Side-chain replacements in a nanobody against peptidase inhibitor I9

A phenylalanine on a strand, just ahead of a loop bearing a glutamate and an isoleucine, is the landmark of this site on peptidase inhibitor I9 from Candidatus Methanoperedens nitroreducens. Every structure and effect on binding described here was computed, not measured.

The target, possibly one domain of the protein: MSKITEELSKKIEEAERIDPNQKIPVIVTFDPDLDISAIERAGLHIRNKFPEINAVSGTVTASAAKRISEIKGVKIIEYDSRVYAL

The starting nanobody: QVQLVESGGRLVQTGGSLRLSCAASGDVGRLVFTGWFRQAPGKEREFVAAITRNVGLTYYADSVAGRFTISRDNAKNTVALQMNSLKPEDTAIYYCAAVGTDPDNVVVYYWGQGTQVTVSS

Folding the sequences together gives this model.
Amino acid sequence: MSKITEELSKKIEEAERIDPNQKIPVIVTFDPDLDISAIERAGLHIRNKFPEINAVSGTVTASAAKRISEIKGVKIIEYDSRVYAL
Amino acid sequence: QVQLVESGGRLVQTGGSLRLSCAASGDVGRLVFTGWFRQAPGKEREFVAAITRNVGLTYYADSVAGRFTISRDNAKNTVALQMNSLKPEDTAIYYCAAVGTDPDNVVVYYWGQGTQVTVSS
Repeated sequence: MSKITEELSKKIEEAERIDPNQKIPVIVTFDPDLDISAIERAGLHIRNKFPEINAVSGTVTASAAKRISEIKGVKIIEYDSRVYAL
Repeated sequence: QVQLVESGGRLVQTGGSLRLSCAASGDVGRLVFTGWFRQAPGKEREFVAAITRNVGLTYYADSVAGRFTISRDNAKNTVALQMNSLKPEDTAIYYCAAVGTDPDNVVVYYWGQGTQVTVSS
């Protein structure tokens, strides 16, 4: 089962088609026992940490998003929208 | 700025139930999660429960897991905390919190005024 949300999947597909090096803003949520260095090594540049929800935000390439989704202990990776509908 | 307004805190007996509500307004577009913290007299404010804004994943402190349920209504920008099987140690001021980033991508915590929950034996 994919840990990648539908909106992020669309962003990944677009980036793969247009610019595979494009950085995509994401939020990664993980099990409490996961060492976040594993997520960083897989290609996430961490911008912010949200310890209450075991999550980090930052940027990834399309290939890094896929690698992160395969890490044991990652629960979900989602697109980090800067603009939210009112 | 995000404004948060809590309601629902009151005195209840041990074993009772209570539902807290929180309405969020303002610039909610940068929020990552909304939730509840609590502070008992003489103790530090502690995390209780959270729900993520986009996917709706829920998180609970170990001390309340299985007894409390957080839920949301994104159309109304509200979150609720259903508290069952209340114990005297649940006595605290409960704060609605919203966490996100400002335009410079720095983490910001927004807090409500708090609502008192008192659980009598």

Numbering runs sequentially along each chain and follows no antibody scheme. The nanobody's CDR1 and CDR3 loops met at the target's Phe50, its framework lay against Glu52, and CDR2 reached Thr29, Ile76 and Glu78. Replacements were always in the nanobody. Each mutant was built on and compared with the current lead, initially the starting design.

1. Histidine went in place of Asn105, a CDR3 residue that hydrogen-bonded to the target's Asn48 through both backbone and side chain. Predicted affinity was essentially unchanged, and the lead stayed. Histidine kept the backbone bond and leaned on the target's Arg47, perhaps offsetting the lost side-chain bond.

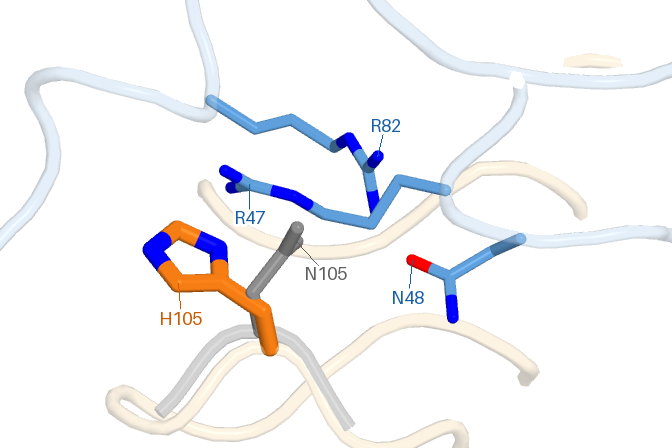
Histidine (orange) in place of Asn105 (gray), with target residues Arg47, Asn48 and Arg82 (blue). Only one of the repeated predictions is pictured each time, with dashes for its possible hydrogen bonds; the description keeps to bonds found in a majority of the models.

2. This mutant had leucine in place of Tyr109, which reached from CDR3 to press against the target's Glu52 and hydrogen-bond to it. It ranked far worse, and no reliable binding geometry emerged. Leucine is shorter and has no polar tip, so it probably could not satisfy the carboxylate.

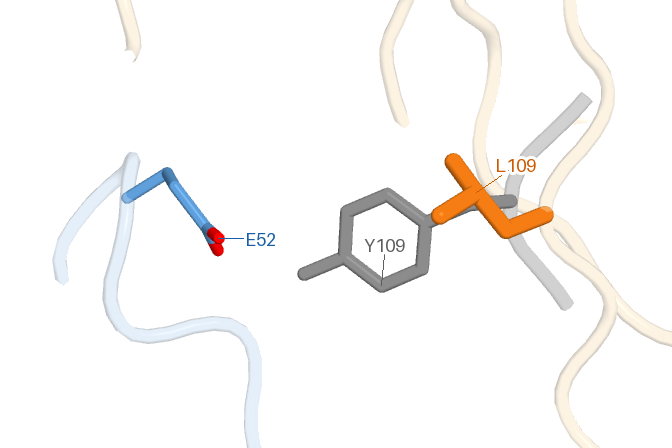
Leucine in place of Tyr109, with the target's Glu52.

3. Leucine in place of Phe33 was combined with histidine in place of Tyr109, the partner of the target's Glu52. Phe33, in CDR1, had rested on Phe50, Glu52 and Ile53. The result was a large predicted loss, with the nanobody's placement left uncertain. Both side chains at Glu52 had shrunk, and either could have been responsible.

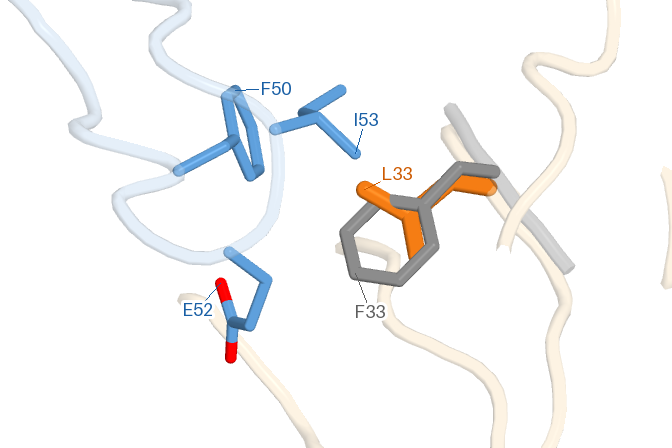
Leucine in place of Phe33, with the target's Phe50, Glu52 and Ile53.

4. CDR1 received phenylalanine in place of Val32, which sat against the target's Phe50. Predicted affinity decreased. The ring kept that contact and spread to Ile27, Ile53, Ala55 and Arg82. Touching more is not necessarily fitting better, and the ring may have crowded a space suited to valine.

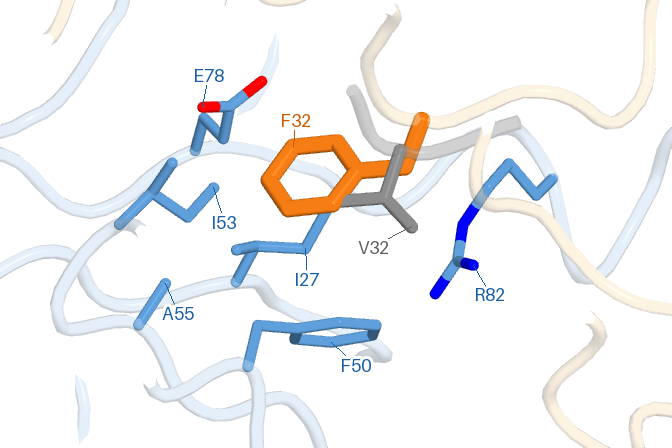
Phenylalanine in place of Val32, with target residues including Ile27, Phe50, Ile53 and Arg82.

5. In CDR2, tryptophan in place of Arg53 accompanied arginine in place of Asn54. Arg53 had no lasting target contact, while Asn54 hydrogen-bonded to the target's Glu78. The mutant ranked level with the lead and was set aside. Tryptophan found no steady partner, and Arg54 traded the Glu78 bond for a salt bridge with Glu7, possibly an even exchange.

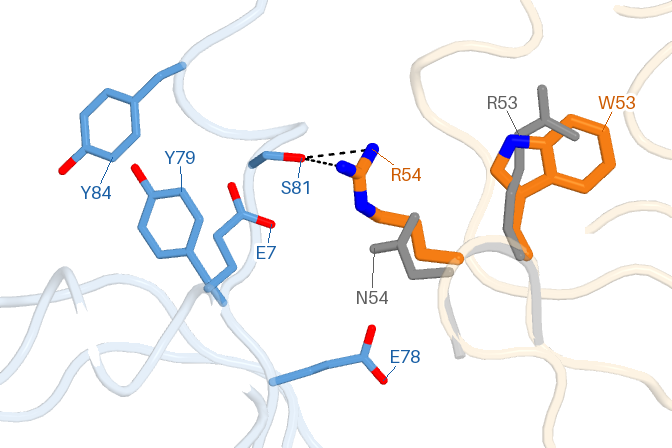
Tryptophan in place of Arg53 and arginine in place of Asn54, with target residues including Glu7 and Glu78.

6. Isoleucine was tried in place of Leu31, a CDR1 residue with no persistent hold on the target. It gave a predicted gain, and this mutant became the current lead. Ile31 met the target's Val83, while the nanobody's Ala24 and Val28 gained contacts along Tyr84 to Leu86. In CDR2, Val55 left the target's Glu78 and Tyr59 left Thr29. Branching nearer the backbone may have settled CDR1 against the target's tail.

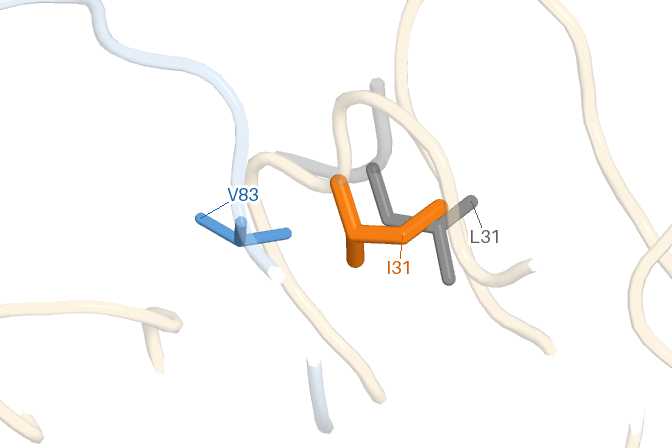
Isoleucine in place of Leu31, with the target's Val83.

7. Glutamate went in place of Val107, a CDR3 residue lying against the target's Asn48 and Phe50. The replacement was predicted to destabilize the complex. Glu107 held only Phe50, although new contacts appeared elsewhere, including a bond from Asn54 to the target's Tyr79 backbone. A charge beside an aromatic face probably paid for shedding water without finding a partner.

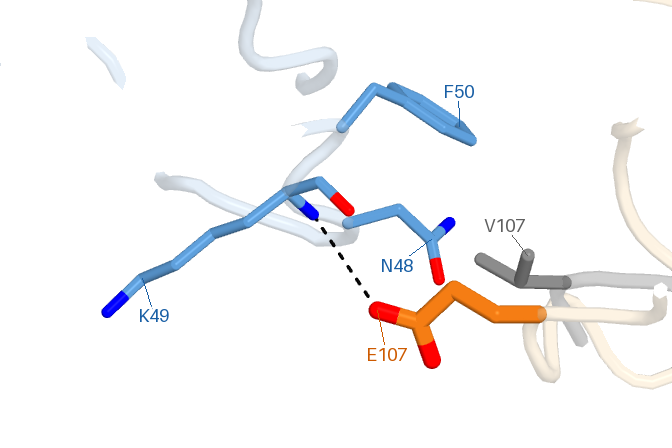
Glutamate in place of Val107, with the target's Asn48, Lys49 and Phe50.

8. With isoleucine in place of Asn105, the position hydrogen-bonded to the target's Asn48 became nonpolar. The mutant ranked worse. Isoleucine only grazed Asn48, although the nanobody's Thr101 now touched that residue. Unlike histidine, it lost even the backbone bond, which suggests that this bond mattered.

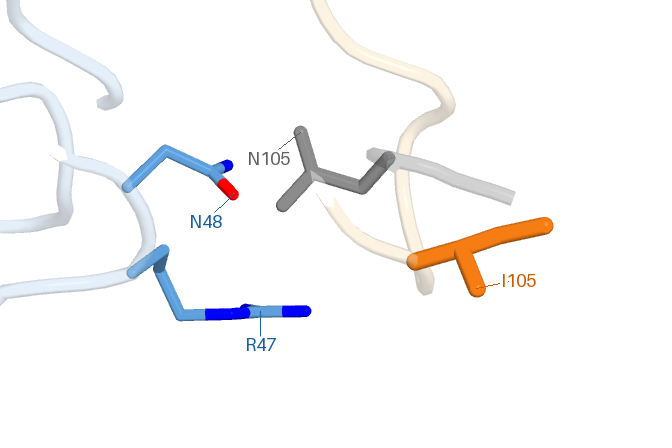
Isoleucine in place of Asn105, with the target's Arg47 and Asn48.

9. Isoleucine in place of Val28 came with valine in place of Leu57. Val28, in CDR1, touched the target's Tyr84 and Ala85, and Leu57, in CDR2, touched Thr29. Predicted affinity fell. Ile28 kept the same partners, Val57 lay on Ile76 instead, and Val55 and Tyr59 recovered their earlier contacts. Shortening residue 57 is a plausible cause, but it was not tested alone.

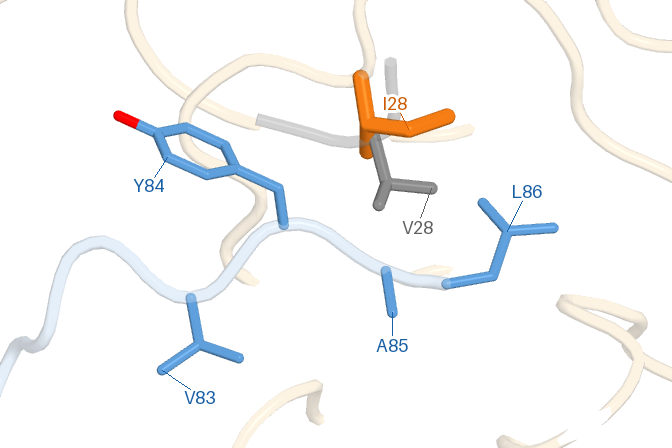
Isoleucine in place of Val28, with the target's Val83 to Leu86.

10. This mutant carried proline in place of Leu57, which rested on the target's Thr29, and isoleucine in place of Asn105, which bonded to Asn48. A large predicted loss followed. Pro57 merely brushed Ile76, Ile105 scarcely reached Arg47 and Asn48, and contacts around the target's Leu86 rearranged. Isoleucine alone had cost less, so proline probably added damage by removing packing or constraining the backbone.

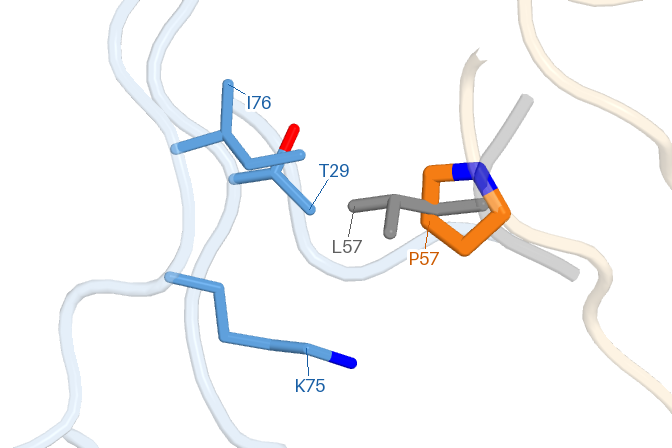
Proline in place of Leu57, with the target's Thr29, Lys75 and Ile76.

11. Serine was put in place of Arg53, which in the current lead lay along the target's Val83, Ala85 and Leu86 and hydrogen-bonded to the backbone of the last two. The ranking hardly moved, and arginine stayed. Serine kept only a faint touch on Leu86. Either the tail contacts were worth little, or new ones, such as Asn54 bonding to the target's Tyr79 backbone, compensated.

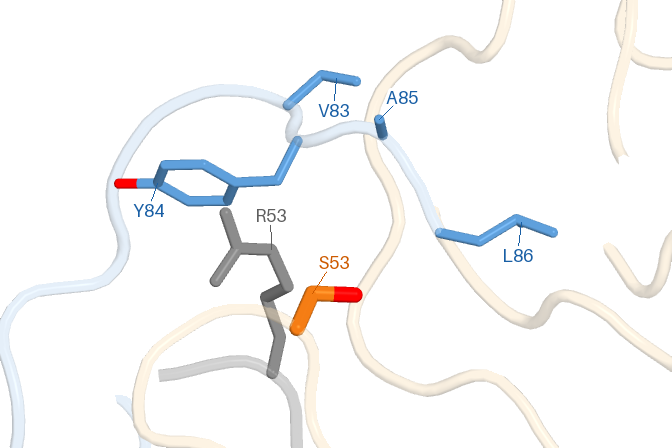
Serine in place of Arg53, with the target's Val83 to Leu86.

12. Histidine in place of Phe33 was paired with aspartate in place of Asn105. The old residues had respectively covered the target's Phe50, Glu52 and Ile53 and bonded to Asn48. The pair was predicted to stabilize the complex, and both entered the current lead. His33 kept Phe50 and Ile53, while Asp105 preserved the Asn48 bonds and added a salt bridge to Arg47. The nanobody's Val32 and Thr101 engaged the target's Arg82, as Ala24 and Val28 released the tail. The salt bridge is an attractive explanation, though neither replacement was isolated.

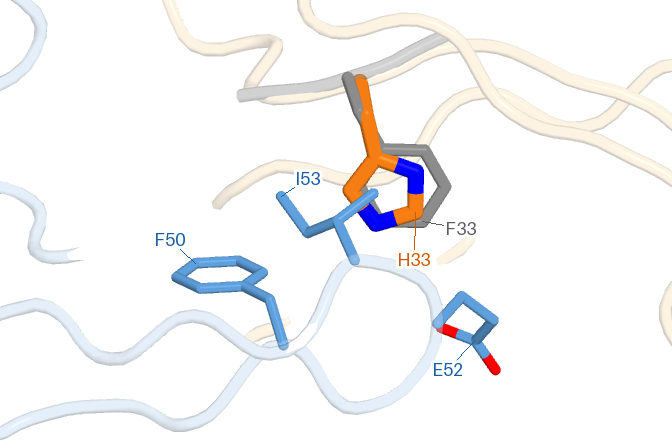
Histidine in place of Phe33, with the target's Phe50, Glu52 and Ile53.

13. Valine in place of Leu57, now touching the target's Thr29 and Ile76, was joined by proline in place of Val99, a CDR3 contact of Phe50. Predicted affinity decreased sharply, and no dependable arrangement of the complex remained. Proline may have distorted the base of CDR3, but valine at 57 had also featured in an earlier loss.

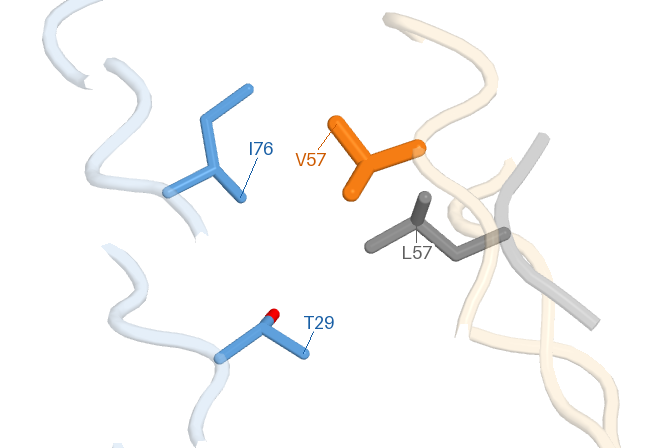
Valine in place of Leu57, with the target's Thr29 and Ile76.

14. Arginine was introduced in place of Tyr109, which still packed against and bonded to the target's Glu52. The mutant ranked worse. Arg109 formed a salt bridge with Glu52, and the nanobody's His33 also touched that glutamate. A long polar side chain seemed better tolerated than leucine, but charge pairing apparently did not replace the ring's packing.

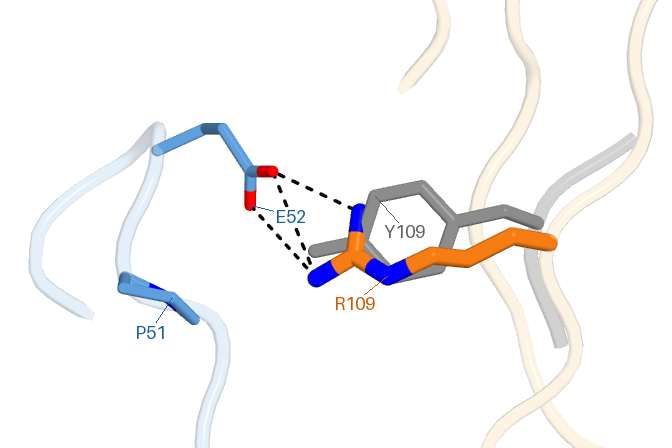
Arginine in place of Tyr109, with the target's Pro51 and Glu52.

15. Tyrosine in place of His33 came with arginine in place of Asn54. His33 had touched the target's Phe50 and Ile53, and Asn54 had bonded to Glu78. The outcome was a predicted loss. Tyr33 bonded to Glu52 and kept Ile53 but left Phe50, Arg54 turned to Glu7 and Ser81, and the nanobody's Thr52 lost the target's Ile53. Since Arg54 had appeared in a neutral mutant, suspicion falls tentatively on tyrosine.

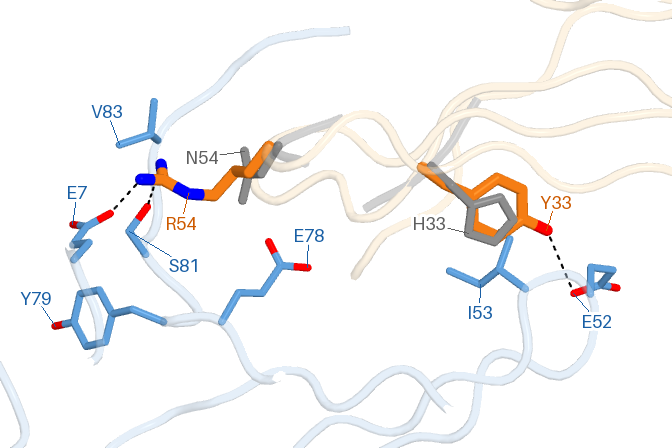
Tyrosine in place of His33 and arginine in place of Asn54, with target residues including Glu7, Glu52, Ile53 and Glu78.

16. CDR3 received serine in place of Thr101, a hydrogen-bond partner of the target's Arg82. This was predicted to destabilize the complex. Serine kept that bond, but the nanobody's Asp105 lost its side-chain bond to the target's Asn48. Threonine's methyl group may have helped hold the loop in shape.

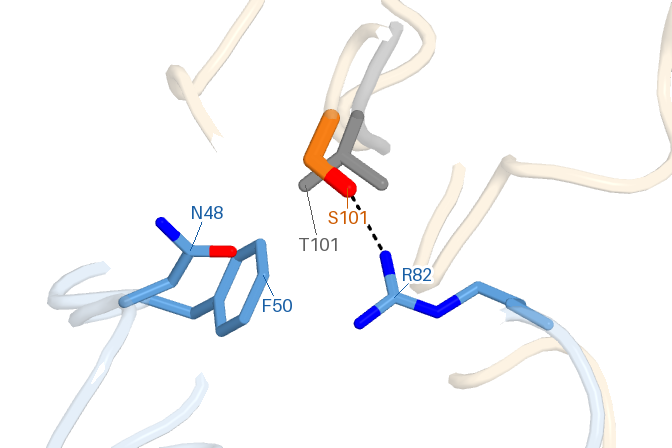
Serine in place of Thr101, with the target's Asn48, Phe50 and Arg82.

17. Valine went in place of Tyr59, a CDR2 residue that lay on the target's Ile53 and hydrogen-bonded to its backbone. Predicted affinity increased, making this mutant the current lead. Valine kept the nonpolar contact and gave up the bond. The contacts do not explain the gain, though a compact side chain may have fitted more easily.

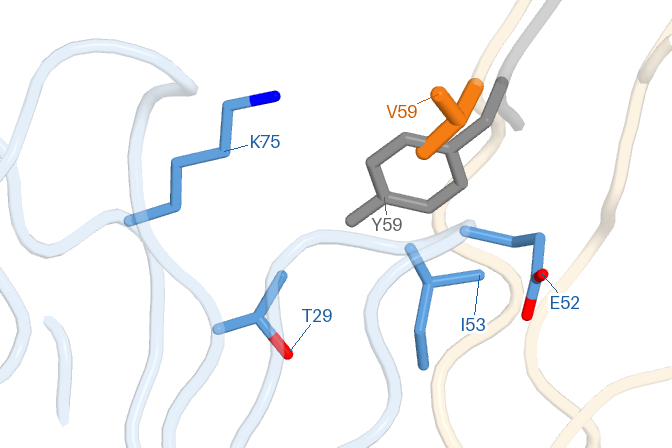
Valine in place of Tyr59, with the target's Thr29, Glu52, Ile53 and Lys75.

18. Lysine in place of Val28, by now without a steady target contact, was combined with tryptophan in place of Thr101, which bonded to the target's Arg82. The mutant ranked much worse. Lys28 only skimmed Tyr84 and Ala85, and Trp101 lay on Asn48, Phe50 and Ser57 without the Arg82 bond. The nanobody's Val32 and Val55 lost the target's Arg82 and Glu78, respectively. The indole's bulk may have disturbed the interface, although lysine could have contributed.

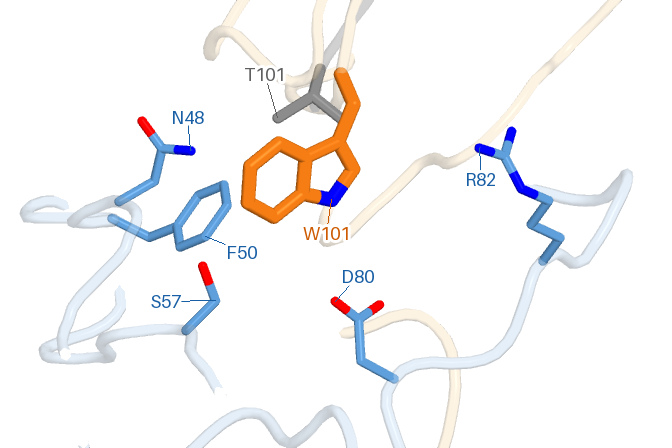
Tryptophan in place of Thr101, with target residues including Asn48, Phe50, Ser57 and Arg82.

19. Tryptophan was placed in CDR1 in place of Gly29, which lightly touched the target's Arg82, Val83 and Ala85. There was no clear predicted gain or loss, so glycine stayed. Trp29 rested on Ala85, and the nanobody's Arg30 backbone bonded to the target's Arg82. This edge seemed to have room for bulk without rewarding it.

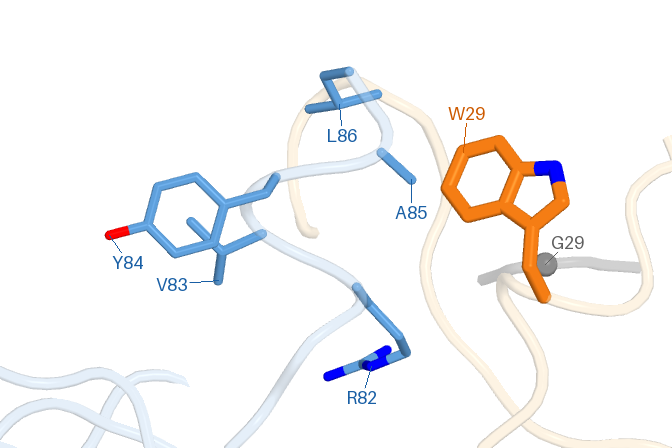
Tryptophan in place of Gly29, with the target's Arg82 to Leu86.

The best design was mutant 17, with isoleucine in place of Leu31, histidine in place of Phe33, valine in place of Tyr59 and aspartate in place of Asn105. It ranked far better than the start, and its interface was predicted with confidence.

Its sequence: QVQLVESGGRLVQTGGSLRLSCAASGDVGRIVHTGWFRQAPGKEREFVAAITRNVGLTVYADSVAGRFTISRDNAKNTVALQMNSLKPEDTAIYYCAAVGTDPDDVVVYYWGQGTQVTVSS

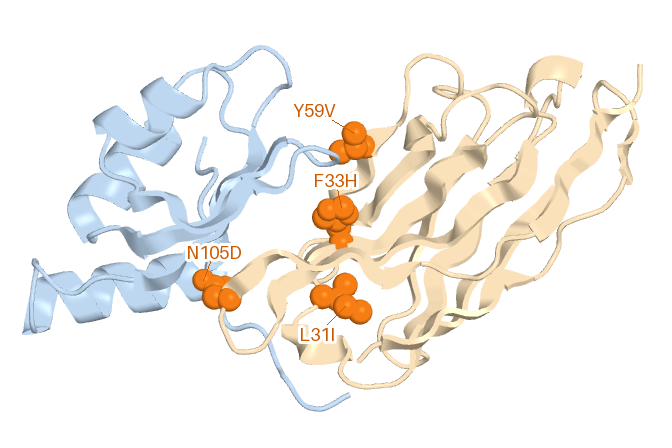
The final complex, with the target pale blue, the nanobody pale orange and the side chains that differ from the start as orange spheres.

The predictions favor surrounding the target's Phe50 with compact nonpolar side chains, here valines at binder positions 32, 99 and 107, alongside histidine at 33. The target's Glu52 was best served by Tyr109, offering both a ring and a hydrogen bond, with the framework's Phe37 and Phe47 also against it. Its Arg47 and Asn48 suited a polar residue at 105 that kept the backbone bond, with aspartate favored in combination with His33. Threonine at 101 suited the target's Arg82, valine at 59 suited Ile53, and leucine at 57 covered Thr29 and Ile76. Isoleucine was preferred at 31, although it had no steady contact in the final model.

The predictions argue against bulk at 32, negative charge at 107, isoleucine at 105 and replacing Tyr109 or Thr101. Prolines at 57 and 99 also look risky, though they were tried only in pairs. Contacts with the target's tail came and went, and extra contacts alone were a poor guide to predicted affinity.